Design review of a minibinder against a bacterial DUF985 domain-containing protein

The target is a bacterial DUF985 domain-containing protein: MMQDLIRQLDLRPHPEGGHYRETLRLPPGSDGRSRMTAILFLLGPGERSHWHRVDAAELWLWHAGAPLTLAIADEPPLRLGANVTAGERPQALVPADAWQAAWAEQGWALVSCVVAPGFDFAGFELAPPDWQPRG

The starting binder is: QEKTPEELAKEYARLYMRLQNAEDKGDEDEQAEAAKDLIELAYEISKKGYRVRFEKKDGKPVFTVEKRQ

The predicted pose of the binder on its target:
């Protein structure tokens, strides 16, 4: 299943784990920064998006697979998924400058990550490997 | 031996410009390679207890690497 998704969606390996592809980059606005970017992101068991933050709001949208755990700052983690009556959310917003991490525990998960204004490495910070937010 | 914060900042800036050029040209393979290298360098910087700081001076990007607070 994952191998077919990687091939069909033309996903590339992410250095920290998982597979992704940028699918959208809107033209820049008056400040020279893209107005919005989107990626498809596929995480398998044991793979994660390590603690990081960006200087723009990021919307996570769950598409398929198992629920995905998303942690924002020091808040209790939430679960992205289709089972709304069980408390899963189909989408969740990470505010600009908030630390975030995500991981798949029960099986693979396919999501989109949309960043507005668009993702820029100038506003990106990756936490050290053993770092966690104060809780 | 060990890269200094100044050397790390210069390398980050170089990779950032490489990525910008690839995006301007629509070169998806080069975009992916530059992004990969930036993430790996960001990880190295973070492992040393540093962070990358960005600002614009006279419309130009300036990167510095400093100790994380």
């Amino acid at each position: 299943m994952m191998q077919d998704l990687i091939r069909q969606l033309d996903l590339r390996p992410h250095p920290e784990g998982g597979h992704y592809r940028e699918t959208l980059r809107l033209p820049p606005g008056s400040d020279g920064r893209s107005r919005m970017t989107a990626i498809l992101f596929l995480l398998g068991p044991g793979e994660r998006s390590h603690w990081h933050r960006v200087d723009a709001a990021e919307l996570w949208l769950w598409h398929a697979g198992a629920p995905l755990t998303l942690a924002i700052a020091d808040e209790p983690p939430l679960r992205l998924g289709a089972n709304v009556t069980a408390g899963e959310r189909p989408q969740a917003l990470v505010p600009a400058d908030a630390w975030q991490a995500a991981w798949a525990e029960q099986g693979w998960a396919l999501v989109s990550c949309v960043v507005a204004p668009g993702f820029d490495f100038a506003g990106f910070e990756l936490a050290p490997p053993d770092w966690q937010p104060r809780g | 031996q060990e890269k200094t914060p100044e050397e790390l900042a210069k390398e980050y800036a170089r990779l950032y410009m490489r990525l910008q050029n690839a995006e301007d040209k629509g070169d998806e393979d080069e975009q992916a390679e530059a992004a990969k290298d930036l993430i790996e360098l960001a990880y190295e910087i973070s492992k040393k207890g540093y962070r990358v700081r960005f600002e614009k001076k006279d419309g130009k990007p300036v990167f510095t690497v400093e100790k994380r607070q």

All structures and outcomes here are computed predictions, and none comes from an assay.

Trial 1 changes binder Tyr12 to Ser in the first helix, where the tyrosine hydrogen-bonds to the backbone of target Phe121. In the prediction, this looks like a large step backward from the reference, meaning the best design so far, which remains the starting binder. Ser12 makes no steady contact, and binder Phe63 loses its hold on target Ala122. Serine keeps a hydroxyl but is probably too short to reach the target.

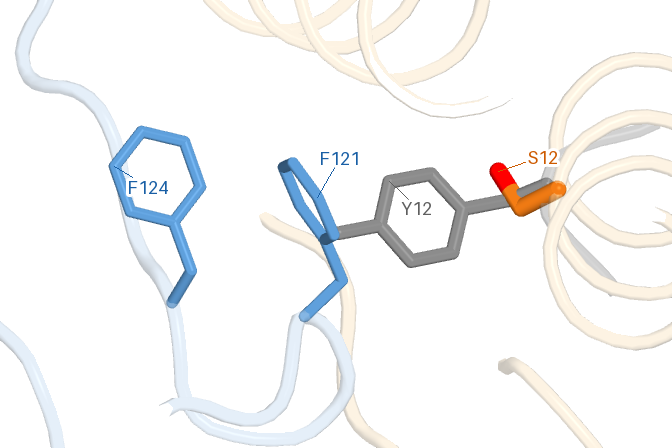
Binder Tyr12 to Ser beside target Phe121 and Phe124, with the old side chain gray, the new one orange and target residues blue. These views use one predicted model apiece and draw its polar contacts as dashes; a bond that most other predictions lack is treated as absent in the text.

Trial 2 changes binder Gln31 to Phe and Arg68 to Lys. Gln31, in the second helix, grazes target Glu22. Arg68, in a loop, forms a salt bridge with target Glu125, hydrogen-bonds to the Leu126 backbone and rests against Pro128. Once both replacements are made, the binder is predicted to bind far more loosely, and neither is kept. The variant cannot be placed reliably on the target, so contacts offer no explanation.

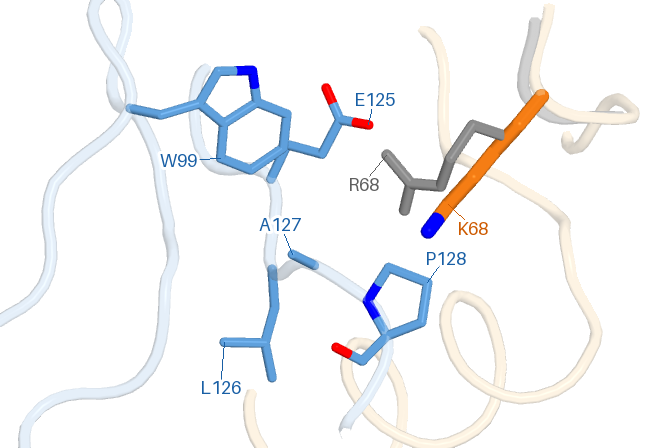
Binder Arg68 to Lys, overlaid on the reference pose, near target Glu125, Leu126 and Pro128.

Trial 3 changes binder Glu28 to Asp and Ala42 to Asp, both in the second helix. Glu28 brushes target Arg12, while Ala42 sits against target Leu126. When the pair is applied, modelled binding weakens sharply, and the reference stands. No dependable pose emerges. Pressing a carboxylate against leucine is a plausible cost, although the two replacements are not tested apart.

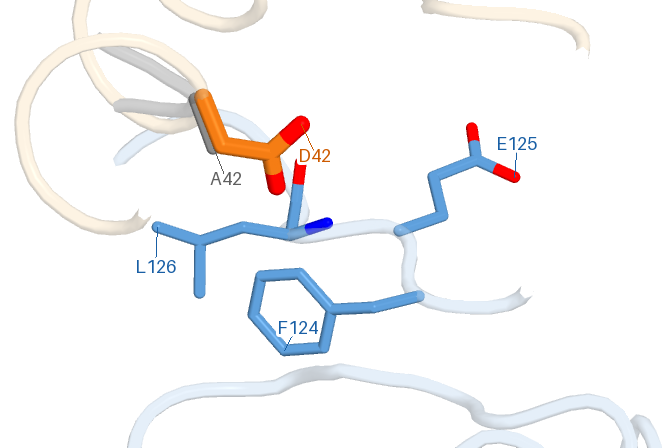
Binder Ala42 to Asp, overlaid on the reference pose, near target Phe124, Glu125 and Leu126.

Trial 4 changes binder Ser46 to Ala in the second helix, where the serine hydrogen-bonds to the backbone of target Leu126. Upon this replacement, the complex is predicted to form more readily, and the variant becomes the reference. Ala46 only lightly touches target Leu126, Ala127 and Pro128. The hydrogen bond may not repay the cost of stripping water from the hydroxyl, leaving a methyl group better suited to this largely nonpolar patch.

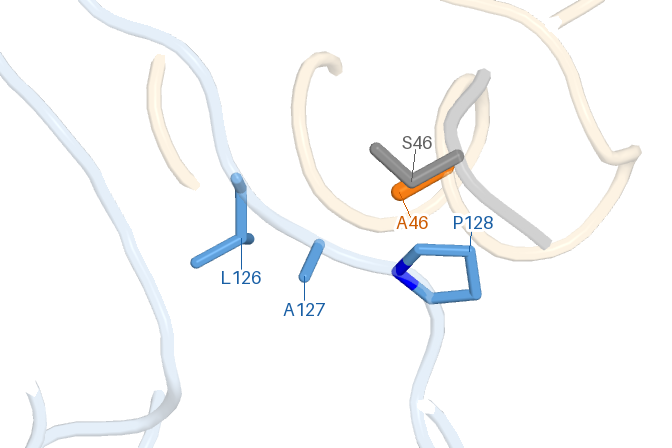
Binder Ser46 to Ala beside target Leu126, Ala127 and Pro128.

Trial 5 changes binder Tyr12 to Trp and Arg51 to Lys. Tyr12 bonds to the backbone of target Phe121, and Arg51, in the first strand, lies against target Glu125 near the like charge of target Arg53. The variant's predicted binding outperforms the reference, and both replacements are carried forward. Trp12 packs against Phe121, while Lys51 stays near Arg53 without the Glu125 contact. A broad ring may more than make up for the lost hydrogen bond, as serine could not, but the gain cannot be assigned to either replacement.

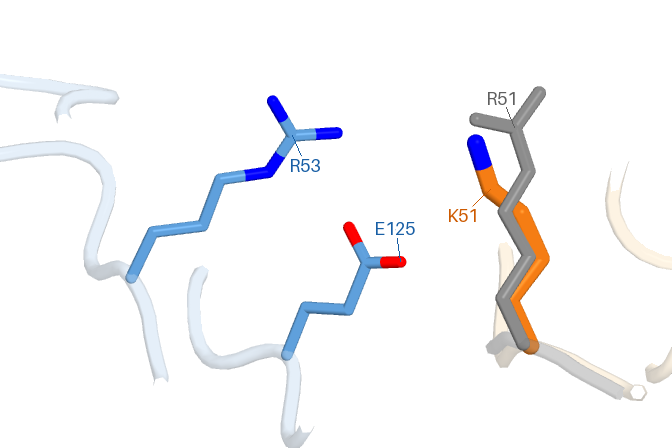
Binder Arg51 to Lys beside target Arg53 and Glu125.

Trial 6 changes binder Glu23 to Asp and Lys47 to Arg. Glu23, in the first helix, lies along target Arg25 in a salt bridge, and Lys47, in the second, rests on target Pro129. Predicted affinity stands about level with that of the reference, which is retained. The shorter Asp23 hardly reaches Arg25, while Arg47 still meets Pro129. Either the salt bridge contributes little or the arginine offsets its loss.

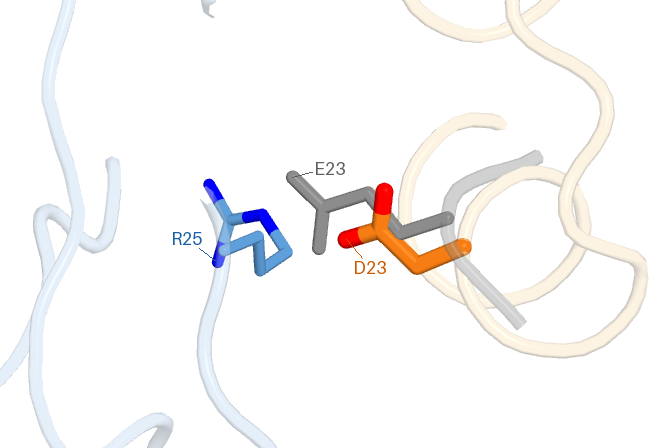
Binder Glu23 to Asp beside target Arg25.

Trial 7 changes binder Lys51 to Tyr and Arg68 to Lys. Lys51 sits near target Arg53, and Arg68 engages target Glu125, Leu126 and Pro128. As modelled, this looks like a step backward, and the pair is dropped. Tyr51 lies against Glu125. Lys68 keeps the salt bridge but loses the other contacts and approaches the positive Arg53, which may outweigh any relief from removing the charge at binder position 51.

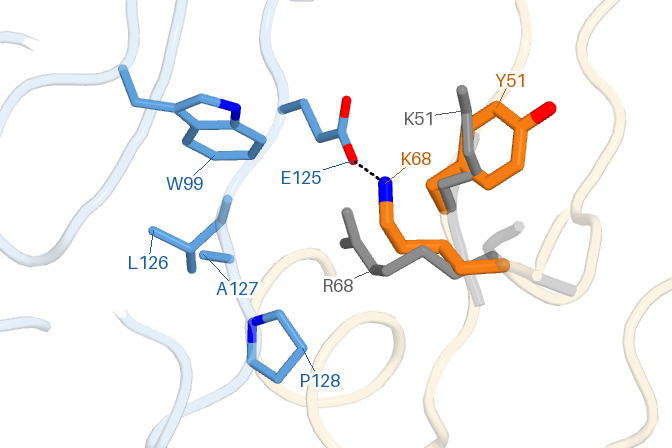
Binder Lys51 to Tyr and Arg68 to Lys near target Glu125, Leu126 and Pro128.

Trial 8 changes binder Ala42 to Val and Lys47 to Arg, whose existing side chains touch target Leu126 and Pro129, respectively. With both in place, the binder is expected to bind more loosely, so the reference is unchanged. Val42 reaches target Phe124 as well as Leu126, and Arg47 stays on Pro129, but binder Ala35 loses contact with target Phe121. The branched valine may wedge the helix away. It is the likelier cause, since Arg47 also appears in the neutral pair of trial 6.

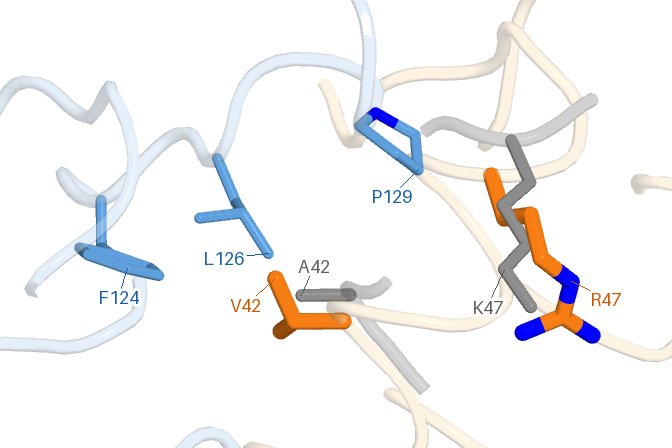
Binder Ala42 to Val and Lys47 to Arg beside target Phe124, Leu126 and Pro129.

Trial 9 changes binder Arg68 to Lys alone, at the loop position that meets target Glu125, Leu126 and Pro128. When it is applied, the association is predicted to weaken, and arginine stays. Lys68 preserves only the Glu125 salt bridge, and binder Lys51 is no longer close to target Arg53. Positive charge alone therefore seems insufficient. Arginine's longer reach and flat guanidinium group probably let it serve the acid, the backbone and the proline together.

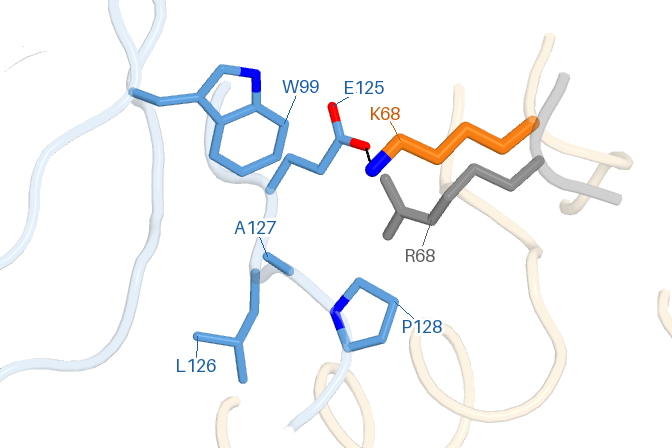
Binder Arg68 to Lys near target Trp99, Glu125, Leu126 and Pro128.

Trial 10 changes binder Gln20 to Leu in the first helix, where the glutamine skims target Asp120. The variant's computed binding roughly parallels the reference, and it is not carried forward. Leu20 finds no lasting partner, which suggests that this position is too peripheral for added hydrophobic surface to help.

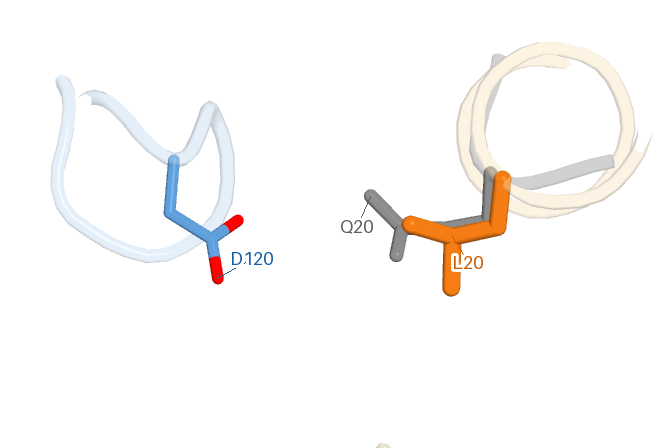
Binder Gln20 to Leu beside target Asp120.

Trial 11 changes binder Ala32 to Ser and Phe54 to Leu. Ala32, in the second helix, touches target Arg12, and Phe54, in the first strand, rests on target Ala122. Predicted affinity falls below that of the reference, and neither replacement is kept. Ser32 gains a hydrogen bond to Arg12, while Leu54 scarcely reaches Ala122. The lost aromatic packing may be worth more than the new bond, though either replacement could be responsible.

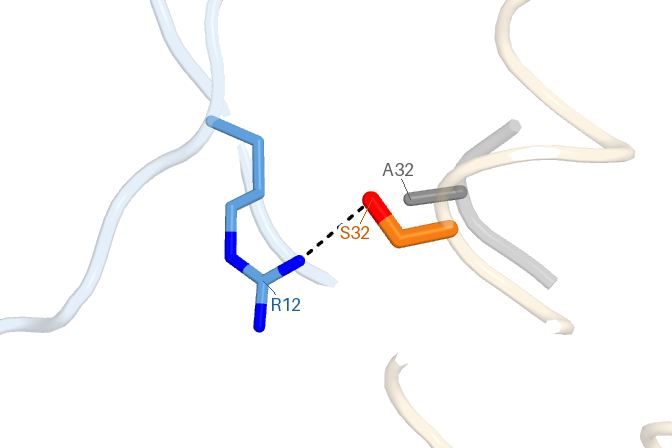
Binder Ala32 to Ser beside target Arg12.

Trial 12 changes binder Ala35 to Leu and Lys56 to Arg. Ala35, in the second helix, sits against target Phe121, and Lys56, in the first strand, grazes target Asp31. The prediction makes this look like a large step backward, and the reference holds. Leu35 touches target Tyr20 as well as Phe121, Arg56 has no steady contact, and binder Ile39 trades target His14 for Phe124. That shift suggests the leucine crowds a close fit, although its effect is not isolated.

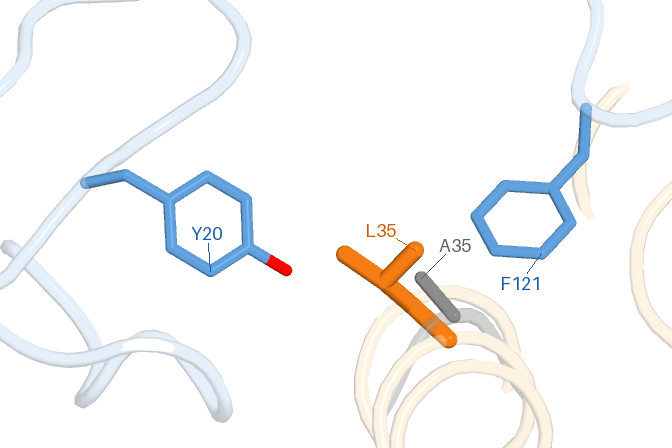
Binder Ala35 to Leu beside target Tyr20 and Phe121.

Trial 13 changes binder Leu19 to Glu and Tyr43 to Met. Leu19, in the first helix, contacts target Phe121, and Tyr43, in the second, contacts target Leu126. Once both are made, the binder is predicted to bind more tightly, and this variant becomes the reference. Glu19 still lies against Phe121, presumably through its methylene groups. Met43 keeps Leu126 and adds target Pro15 and Glu16. Flexible methionine may fit between these two target segments better than a rigid ring, but the credit belongs to the pair.

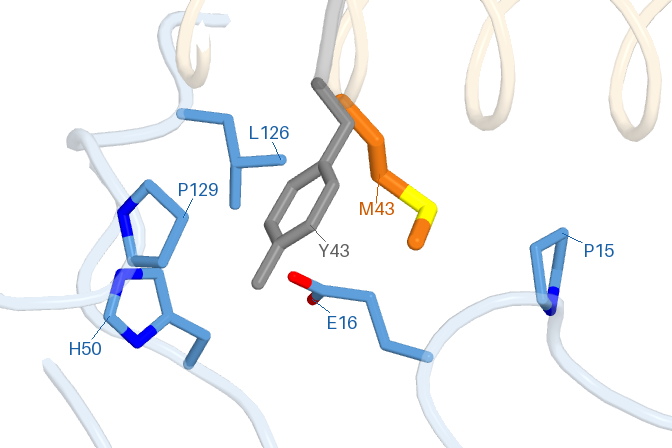
Binder Tyr43 to Met near target Pro15, Glu16 and Leu126.

Trial 14 changes binder Glu19 to Pro and Leu38 to Pro, one in each helix, where both existing residues touch target Phe121. Upon these replacements, the complex is expected to form far less readily, and both are discarded. The prediction settles on no reliable arrangement. Proline lacks the backbone hydrogen that a helix needs for its internal bonds, so one or both helices are probably distorted.

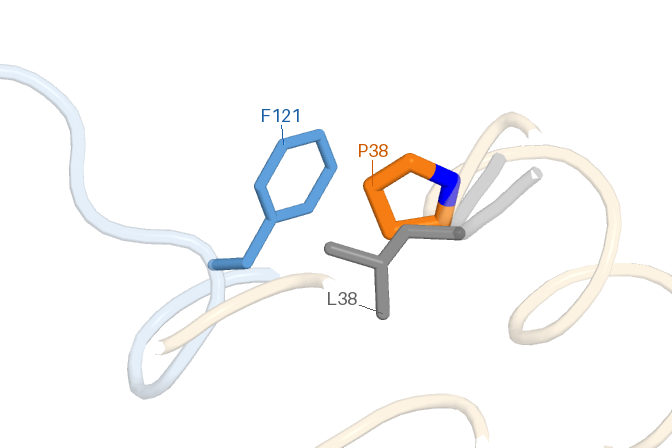
Binder Leu38 to Pro, overlaid on the reference pose, beside target Phe121.

Trial 15 changes binder Phe54 to Tyr, at the strand position resting on target Ala122. Predicted binding is about on a par with the reference, so phenylalanine stays. Tyr54 keeps the same contact, suggesting that the ring does the work and the hydroxyl is simply tolerated.

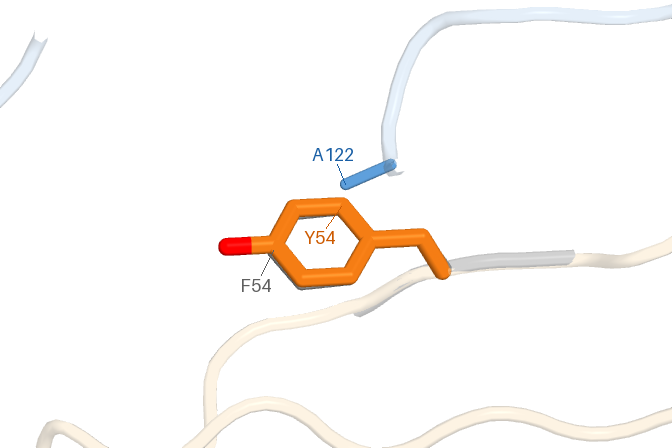
Binder Phe54 to Tyr beside target Ala122.

Trial 16 changes binder Asp29 to Gln in the second helix, where the aspartate forms a salt bridge with target Arg12. Computed affinity stands about level with that of the reference, which is kept. Gln29 makes only glancing contact with Arg12. The bridge apparently adds little, perhaps because water competes for both charges.

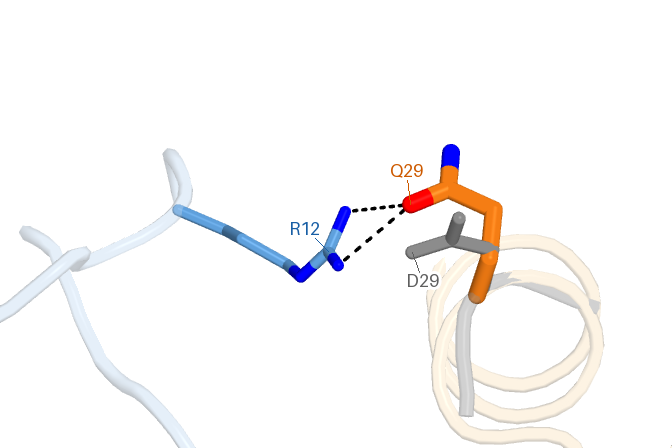
Binder Asp29 to Gln beside target Arg12.

The best design overall comes from trial 13 and is predicted to bind far better than the starting binder. It carries Tyr12 to Trp, Leu19 to Glu, Tyr43 to Met, Ser46 to Ala and Arg51 to Lys, and its interface is modelled with confidence.

Its sequence is: QEKTPEELAKEWARLYMREQNAEDKGDEDEQAEAAKDLIELAMEIAKKGYKVRFEKKDGKPVFTVEKRQ

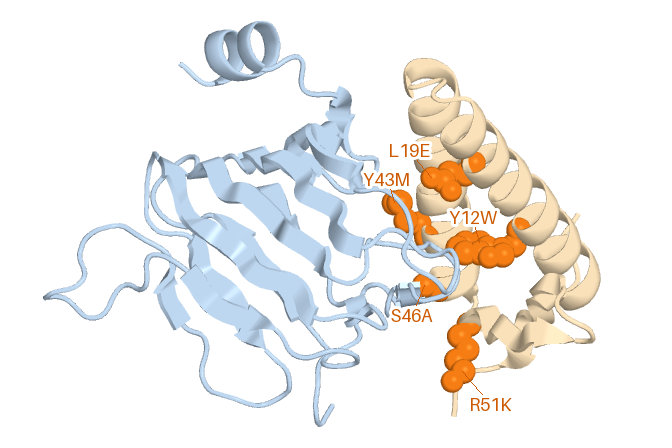
The whole final complex, with the target pale blue, the binder pale orange and side chains that differ from the start as orange spheres.

The predictions favor a binder that surrounds target Phe121 with close packing, here from Trp12, Tyr16, Glu19, Ala35, Leu38 and Ile39. Binder position 12 appears to need a large aromatic side chain, while position 19 accepts leucine or glutamate. Target Ala122 is covered by the rings of binder Tyr16, Phe54 and Phe63, with tyrosine serving about equally at position 54. Tyr16 also hydrogen-bonds to target Asp120, though its contribution is untested.

Along target Glu125 to Pro129, the predictions favor alanine at binder positions 42 and 46 and arginine at 68. Methionine at 43, tested only together with Glu19, links target Leu126 to Pro15 and Glu16. The salt bridge to target Arg12 seems dispensable, as does, less certainly, the one to Arg25.

They disfavor serine at binder position 12 and lysine at 68. Paired replacements also argue against extra bulk at 35 or 42, a charge at 42, loss of the ring at 54 and proline within the helices. An added contact or hydrogen bond does not reliably improve predicted binding, and preserving the close fit around target Phe121 and Leu126 appears to matter more.